Q: The target is ATP synthase subunit delta from a Marinimicrobia bacterium, possibly just one domain of it: MENKQLIKKYALSIYSIGKKENVLEEIESGIRVVDFLYKQSSIFRYFLLTKKISEKNKKLILLDILKDRCSPYVLELIHIIIEKGDIKSLSAIINRFFVFVSNEADIIPVRIITPSELDNNTNKDLIGKIESKLNKKVNAKNEVDPKIIGGVKLMIGNKVIDGSVSHQLRKIKNALEQV

The starting design is a 77-residue minibinder: MADSEARLLRKWRRRAREWERGDHPPSSSEAMEFAASMIELIERLEADGRKEVAKVVLRLLARFLIKQARRERRRRR

Modelled complex:
Amino acid sequence: MENKQLIKKYALSIYSIGKKENVLEEIESGIRVVDFLYKQSSIFRYFLLTKKISEKNKKLILLDILKDRCSPYVLELIHIIIEKGDIKSLSAIINRFFVFVSNEADIIPVRIITPSELDNNTNKDLIGKIESKLNKKVNAKNEVDPKIIGGVKLMIGNKVIDGSVSHQLRKIKNALEQV
Amino acid sequence: MADSEARLLRKWRRRAREWERGDHPPSSSEAMEFAASMIELIERLEADGRKEVAKVVLRLLARFLIKQARRERRRRR
Repeated sequence: MENKQLIKKYALSIYSIGKKENVLEEIESGIRVVDFLYKQSSIFRYFLLTKKISEKNKKLILLDILKDRCSPYVLELIHIIIEKGDIKSLSAIINRFFVFVSNEADIIPVRIITPSELDNNTNKDLIGKIESKLNKKVNAKNEVDPKIIGGVKLMIGNKVIDGSVSHQLRKIKNALEQV
Repeated sequence: MADSEARLLRKWRRRAREWERGDHPPSSSEAMEFAASMIELIERLEADGRKEVAKVVLRLLARFLIKQARRERRRRR
């Protein structure tokens, strides 16, 4: 609750290391393993939270559990959190890290499928509206499919949006805001 | 060393073997009870300076944690 600055500091530190050392994917993979264990295993949570096991023994057990599943950077992060007495914030730190990872993907791939080729002005206007509604830049690829009935088909990630442009952009905006 | 400690270790090892064979994985409350008992014994053993016996219990706890993690991953696929 009152530890938002602390949570951000931990999450930003491991994220920044991942970017700087070009190992963000490896770090993210390891953090997902820890997140899964923490959320799905009551024994793992109890083990991490208890004060009855020394920090040294916690580090030894964590090494045994995670050494083949996590980057050393992730293990070191968890060790520091334990040493500082901040382990209760682990879930919040992980969630904040995923927010930083999500924000790195600021360019969204979009396929724009139309029944006929768009002129340049119409294409620029459509892309601008998509970017405005998503509040993100897009990497758009235009495709022509004469079989499309009415309007425009948009593929954003693995979602297919079909129908009028204005209606579809409202649907996309609503879906993104619910995250 | 102490008879009660040896009896607990034999009980825990027996249950772990049953679990490894796939016989009735522990419920969440049973698994928590075993983990709590192992942790309390580790605490006492370290307080008594009996680090080598504590390492045996630590290894058993680690096996439980790894086993639960692997079973949970299979369920969530």

Where do they meet?

A: The binder's second helix lies against target residues including Ile43, Tyr46, Lys52 and Ile53. Its third helix covers the target's hydrophobic Phe36, Ile43, Phe47, Ile61 and Ile65, with polar Asn57 and Arg69 nearby. All structures and outcomes here are computed predictions, plausible but unconfirmed by measurement.

Q: What happens if the binder takes glutamate 43 to aspartate, glutamate 46 to serine and glutamine 68 to leucine?

A: This mutant underperforms in silico, so the starting design remains the incumbent, the best so far. The original residues touch the target's Lys52, Asn57 and Ile43, respectively. Shorter side chains might fall short of their partners, but the mutant cannot be placed reliably, and no single substitution can be blamed.

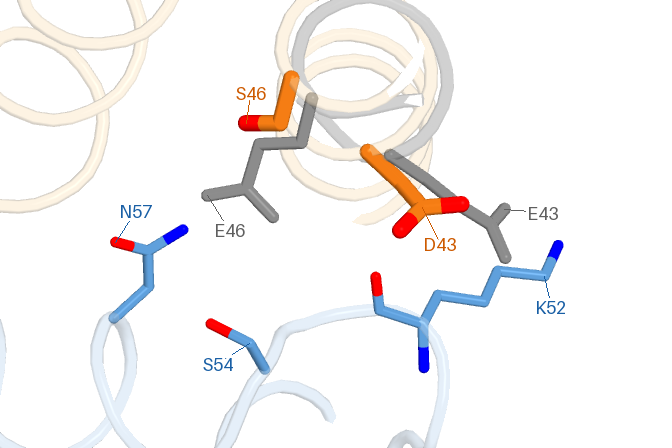
Glutamate 46 to serine and glutamate 43 to aspartate, overlaid on the earlier pose near target Lys52, Ser54 and Asn57, with old side chains gray, new ones orange and target residues blue. The close-ups each come from a single predicted structure, whose polar contacts are dashed; only those that persist from model to model count as bonds in the text.

Q: What about leucine 65 to isoleucine?

A: That is a large predicted gain, and it becomes the incumbent. This third-helix position keeps its contacts with the target's Ile43, Phe47 and Ile65, while adding Phe44 and a backbone hydrogen bond to Ser41. The two side chains are isomers, so branching nearer the backbone probably fits this hydrophobic patch better. Contacts also shift elsewhere: binder Trp19 reaches target Ile43, and binder Glu46 loses its hydrogen bond to target Asn57.

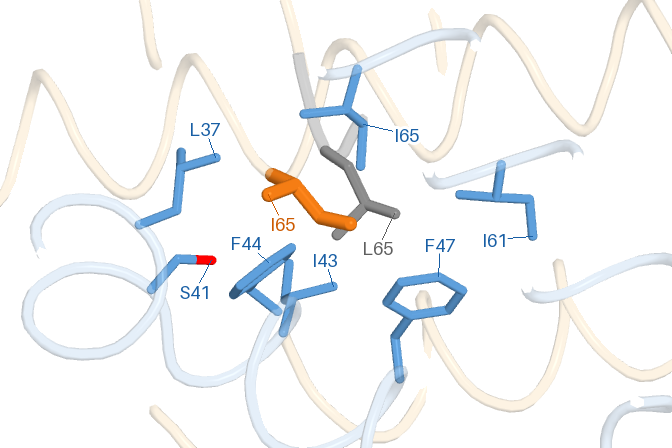
Leucine 65 to isoleucine among target Ser41, Ile43, Phe44, Phe47 and Ile65.

Q: And glutamate 46 to aspartate?

A: It is predicted to be severely damaging. In the incumbent, second-helix Glu46 forms a salt bridge with target Lys56 and rests against target Asn57, whereas the mutant has no dependable placement. Aspartate preserves the charge, which suggests that glutamate's extra reach matters.

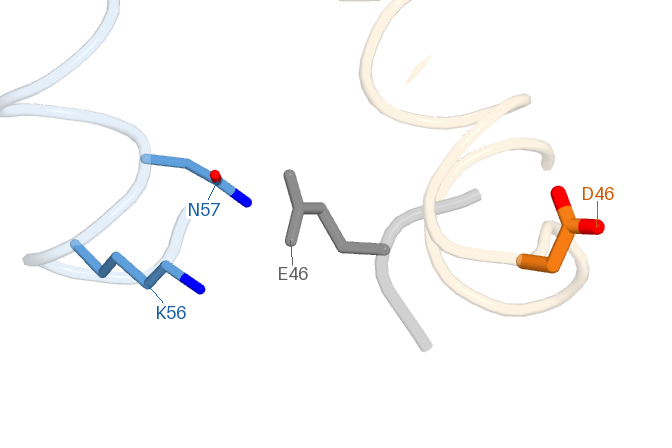
Glutamate 46 to aspartate, overlaid on the earlier pose beside target Lys56 and Asn57.

Q: How do isoleucine 65 to lysine, isoleucine 66 to tryptophan and alanine 69 to tryptophan fare together?

A: They bring a large predicted loss and leave the binding arrangement uncertain. Lysine would put a charge into the hydrophobic patch around target Phe44 and Phe47. The tryptophans might also crowd the third helix, where little Ala69 meets the target's Phe36, Leu37 and Gln40, but these effects cannot be separated.

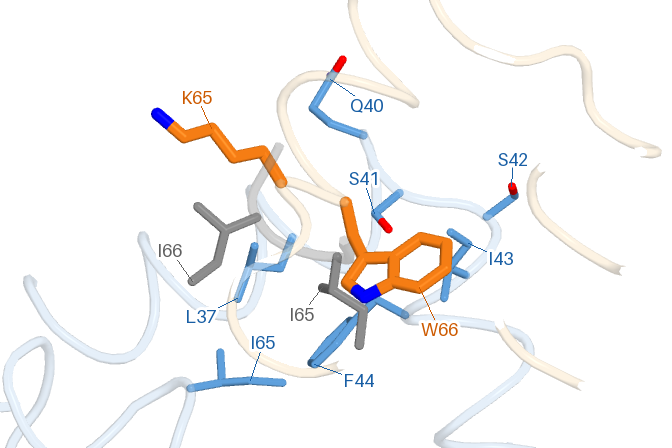
Isoleucine 65 to lysine and isoleucine 66 to tryptophan, overlaid on the earlier pose near target Leu37, Ile43, Phe44 and Ile65.

Q: What of methionine 32 to glutamate with glutamine 68 to valine?

A: The pair underperforms badly in silico, with no convincing fit to the target. Binder Met32 normally lies against target Ser42 and Tyr46, while binder Gln68 hydrogen-bonds to the target's Ser41, Ser42 and nearby backbone. Valine's side chain cannot make those bonds, and glutamate may be a poor substitute for methionine's nonpolar surface.

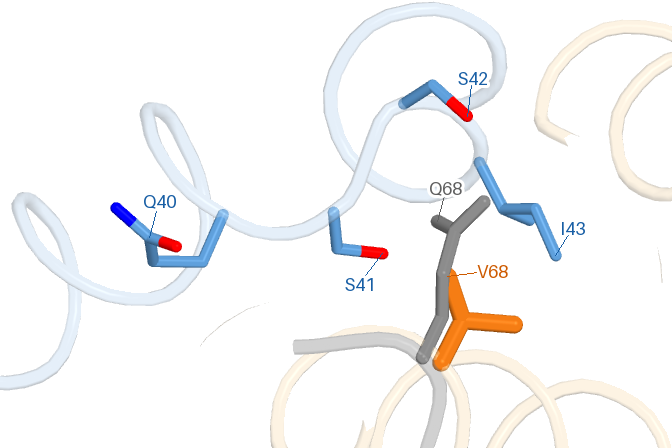
Glutamine 68 to valine beside target Gln40, Ser41, Ser42 and Ile43.

Q: And leucine 58 to aspartate with leucine 61 to proline?

A: The predicted loss is large, and no trustworthy complex emerges. Binder Leu58 sits against the target's Leu60, Ile61 and Asp64, so aspartate would trade hydrophobic contact for likely charge repulsion. Binder Leu61 only grazes the target, but proline there could disrupt the third helix.

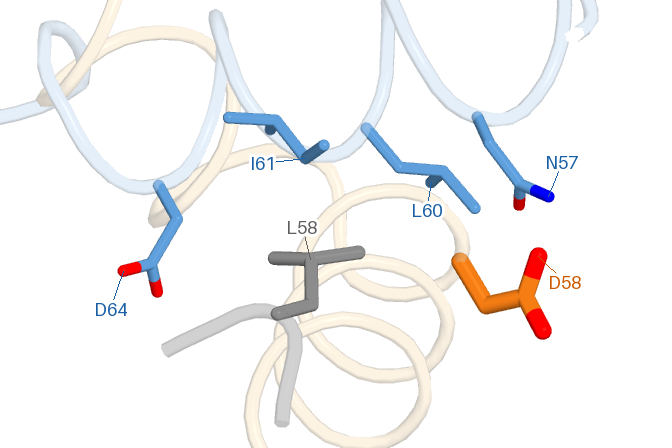
Leucine 58 to aspartate, overlaid on the earlier pose near target Asn57, Leu60, Ile61 and Asp64.

Q: What comes of alanine 31 to lysine plus arginine 59 to tyrosine?

A: This mutant is predicted to be damaging. Binder Ala31 nestles against target Ile43, which lysine only brushes, and position 59 hardly reaches target Asp64 with either side chain. Binder Trp19 also loses target Ile43, so looser packing around that residue may contribute.

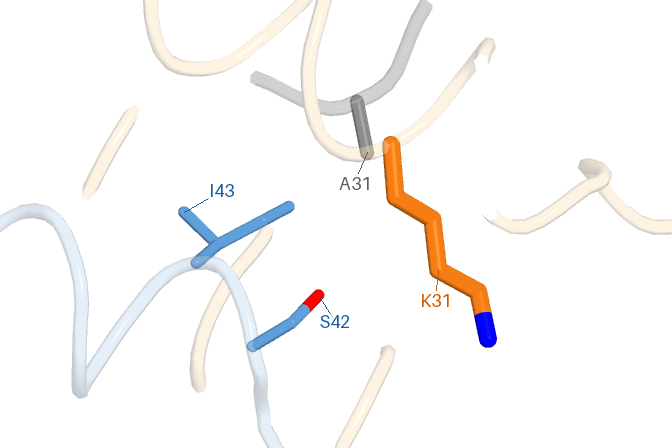
Alanine 31 to lysine beside target Ser42 and Ile43.

Q: How about glutamate 72 to leucine?

A: It outperforms the incumbent in silico and is carried forward. Late in the third helix, glutamate touches target Gln40, while leucine touches Ser41 as well. An uncharged side chain probably settles more easily here. The second helix also adjusts, with binder Glu43 returning to target Lys52 and binder Glu46 regaining its hydrogen bond to target Asn57.

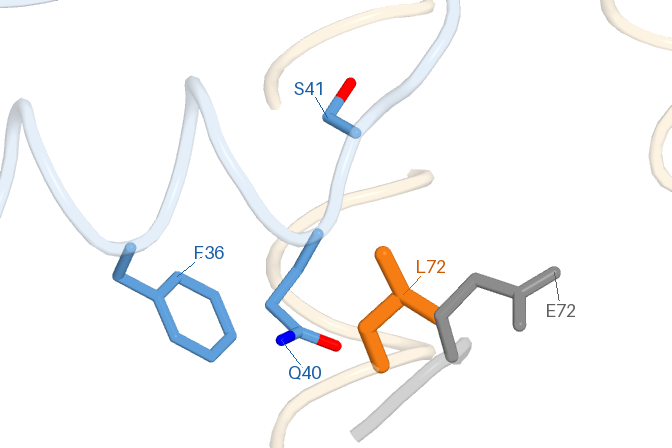
Glutamate 72 to leucine near target Phe36, Gln40 and Ser41.

Q: What about serine 28 to asparagine with isoleucine 65 to arginine?

A: Together they are predicted to be highly damaging, and the binder's position becomes unclear. Binder Ser28 has no consistent target contact, whereas binder Ile65 sits among the target's Ile43, Phe44, Phe47 and Ile65. A long, charged arginine in that patch is the likelier cause, although it is not tested alone.

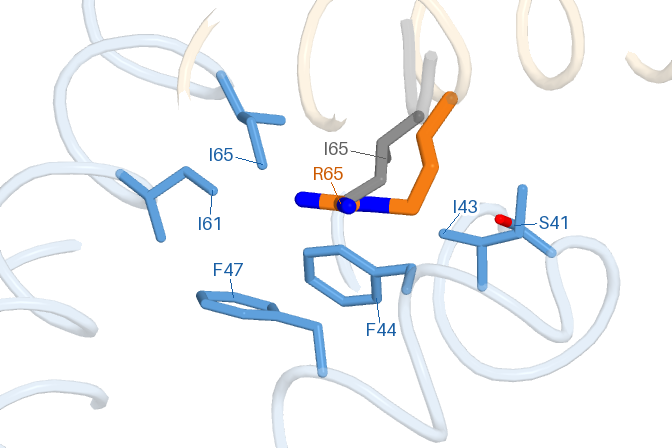
Isoleucine 65 to arginine, overlaid on the earlier pose among target Ile43, Phe44, Phe47 and Ile65.

Q: And glutamate 43 to alanine?

A: The substitution is predicted to be tolerated, with essentially no change, so the incumbent keeps glutamate. Its contact with target Lys52 dwindles with alanine. Despite the opposite charges, that pairing apparently contributes little.

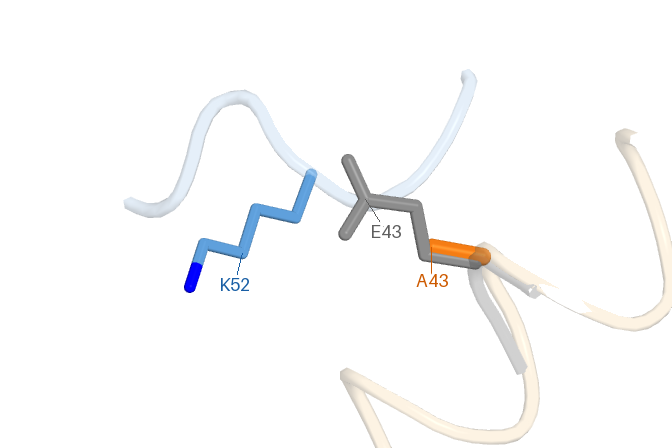
Glutamate 43 to alanine beside target Lys52.

Q: What do isoleucine 66 to phenylalanine and leucine 72 to tryptophan do?

A: They produce a large predicted loss. Binder position 66 moves from target Ile65 to target Arg69, giving up a hydrophobic partner. Tryptophan at 72 keeps target Gln40 but loses Ser41. Either ring may be too bulky to sit where the aliphatic side chain does.

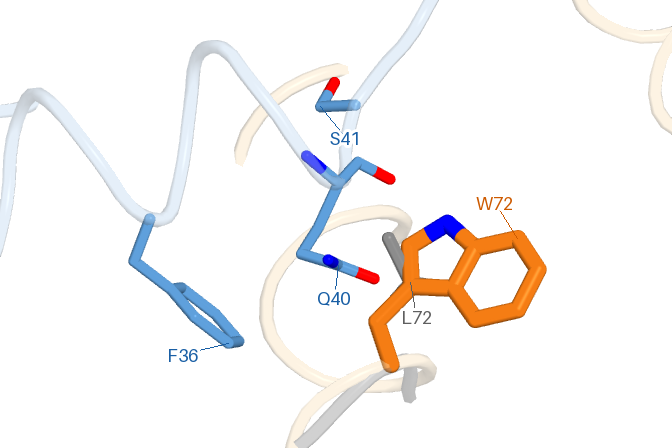
Leucine 72 to tryptophan near target Phe36, Gln40 and Ser41.

Q: And alanine 36 to valine with alanine 69 to tyrosine?

A: This pair is predicted to be advantageous, and both join the incumbent. Valine touches target Tyr46, just as alanine does. Binder Ala69 only skims target Phe36 and Leu37, but tyrosine lies against both and reaches the target's Val33 and Arg69. Filling that space plausibly helps, though valine may share the credit.

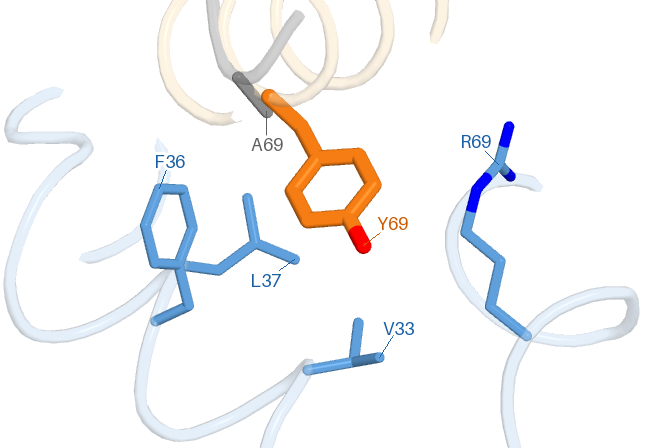
Alanine 69 to tyrosine among target Val33, Phe36, Leu37 and Arg69.

Q: How does leucine 72 to tyrosine compare?

A: It underperforms in silico. Leucine now contacts the target's Phe36, Gln40 and Ser41, and tyrosine loses Ser41. Glutamate and tryptophan also miss that serine, suggesting that leucine's shape suits this spot.

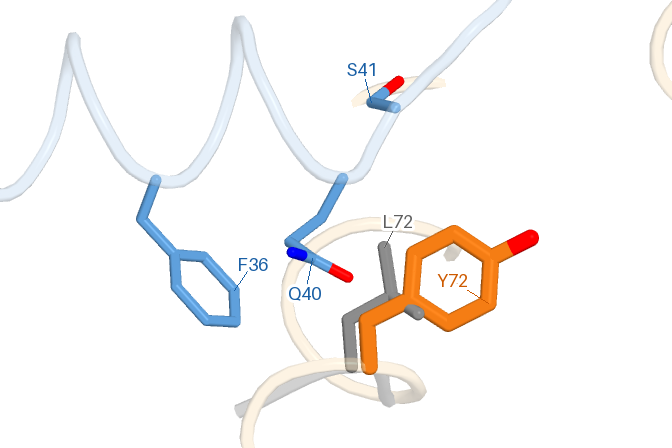
Leucine 72 to tyrosine near target Phe36, Gln40 and Ser41.

Q: What about arginine 73 to tyrosine?

A: The predicted effect is neutral, and arginine stays. Both side chains lean on target Phe36 from the end of the third helix, so an aromatic ring seems to offer nothing beyond what arginine already supplies.

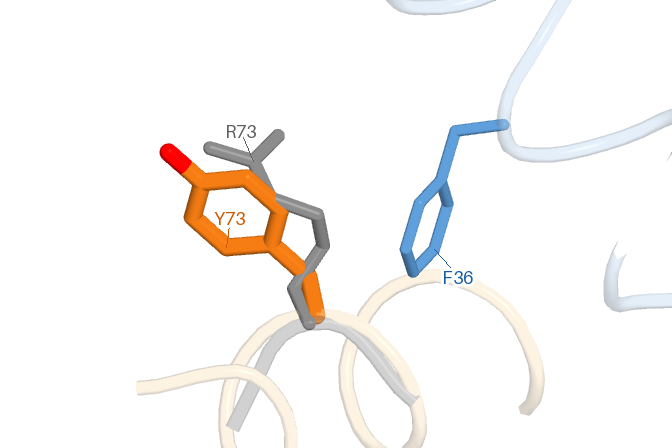
Arginine 73 to tyrosine beside target Phe36.

Q: And arginine 59 to glutamine with isoleucine 65 to leucine?

A: That mutant is a predicted loss. Glutamine gives up a faint contact with target Asp64. Leucine loses target Phe44, and binder Gln68 loses its hydrogen bond to target Ser41. Since the opposite substitution at 65 helps on its own, leucine is the probable cause.

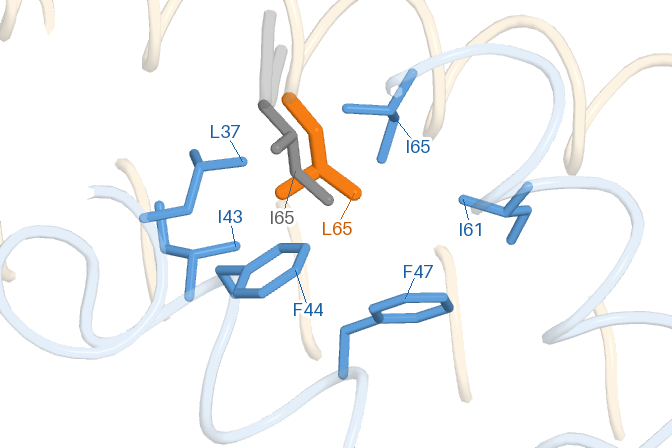
Isoleucine 65 to leucine among target Ile43, Phe44, Phe47 and Ile65.

Q: What does glutamate 43 to isoleucine do?

A: In silico, it underperforms by a wide margin. Isoleucine still touches target Lys52, but binder Ile39 loses that lysine and binder Gln68 slips off target Ile43. Because alanine is tolerated, lost charge is an unlikely explanation. The branched side chain may disturb how the helices sit, though the contacts do not fully explain so large an effect.

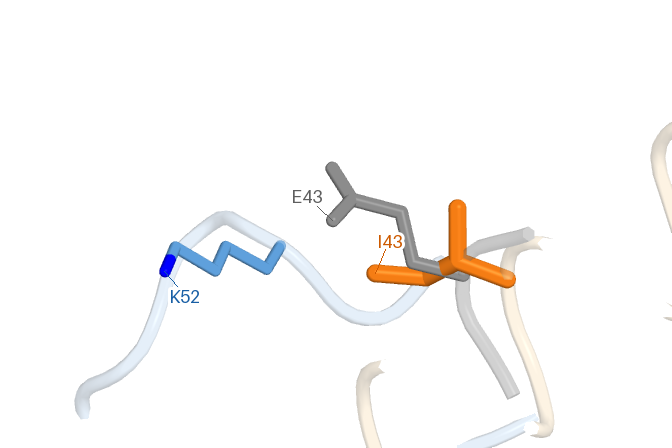
Glutamate 43 to isoleucine beside target Lys52.

Q: How about leucine 58 to lysine, glutamine 68 to glutamate and arginine 70 to histidine?

A: The combination is a predicted gain and becomes the incumbent. Lysine preserves leucine's contacts with target Asn57 and Ile61 and adds a hydrogen bond to Asn57. Glutamate, like glutamine, hydrogen-bonds to target Ser41 and touches target Ile43. Histidine replaces an arginine with no stable partner and hydrogen-bonds to target Arg69. Elsewhere, binder Glu43 leaves target Lys52 for Ile53 and the backbone of Ser54. The added polar contacts may explain the gain, but no substitution is isolated.

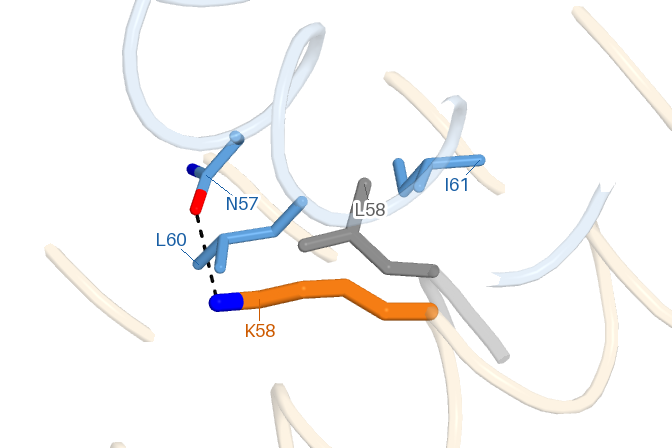
Leucine 58 to lysine near target Asn57, Leu60 and Ile61.

Q: Which design comes out best overall?

A: That mutant, which far outperforms the starting design in silico: MADSEARLLRKWRRRAREWERGDHPPSSSEAMEFAVSMIELIERLEADGRKEVAKVVKRLLARFIIKEYHRLRRRRR

It carries Val36, Lys58, Ile65, Glu68, Tyr69, His70 and Leu72, and its interface is predicted with confidence.

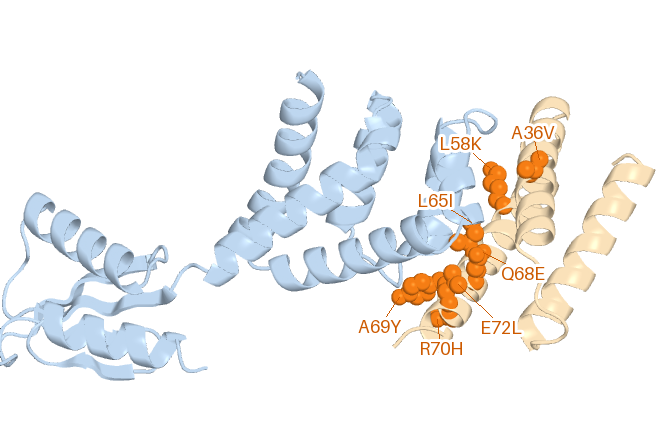
The whole final complex, with the target pale blue, the binder pale orange and side chains that differ from the start as orange spheres.

Q: What does this target want from a binder?

A: The predictions favor a closely fitted hydrophobic center. The clearest preferences are isoleucine at binder position 65, against the target's Ile43, Phe44 and Ile65, and leucine at 72, against its Phe36, Gln40 and Ser41. Binder Met32, Val36 and Ile39 cover target Tyr46, while binder Tyr69 extends toward target Val33 and Leu37, although Val36 and Tyr69 are supported only as a pair.

Around that center, they favor polar side chains long enough to form hydrogen bonds: binder Glu46 and Lys58 for target Asn57, glutamine or glutamate at 68 for target Ser41, and binder His70 for target Arg69. Of these, only position 46 is tested alone.

They disfavor shortening binder Glu46, or placing isoleucine at 43 or tyrosine at 72. Combined substitutions also argue, less directly, against positive charge at 65, aspartate at 58, proline within the third helix, aromatic rings at 66 and nonpolar residues at 68. Extra bulk appears useful only where the target leaves room for it.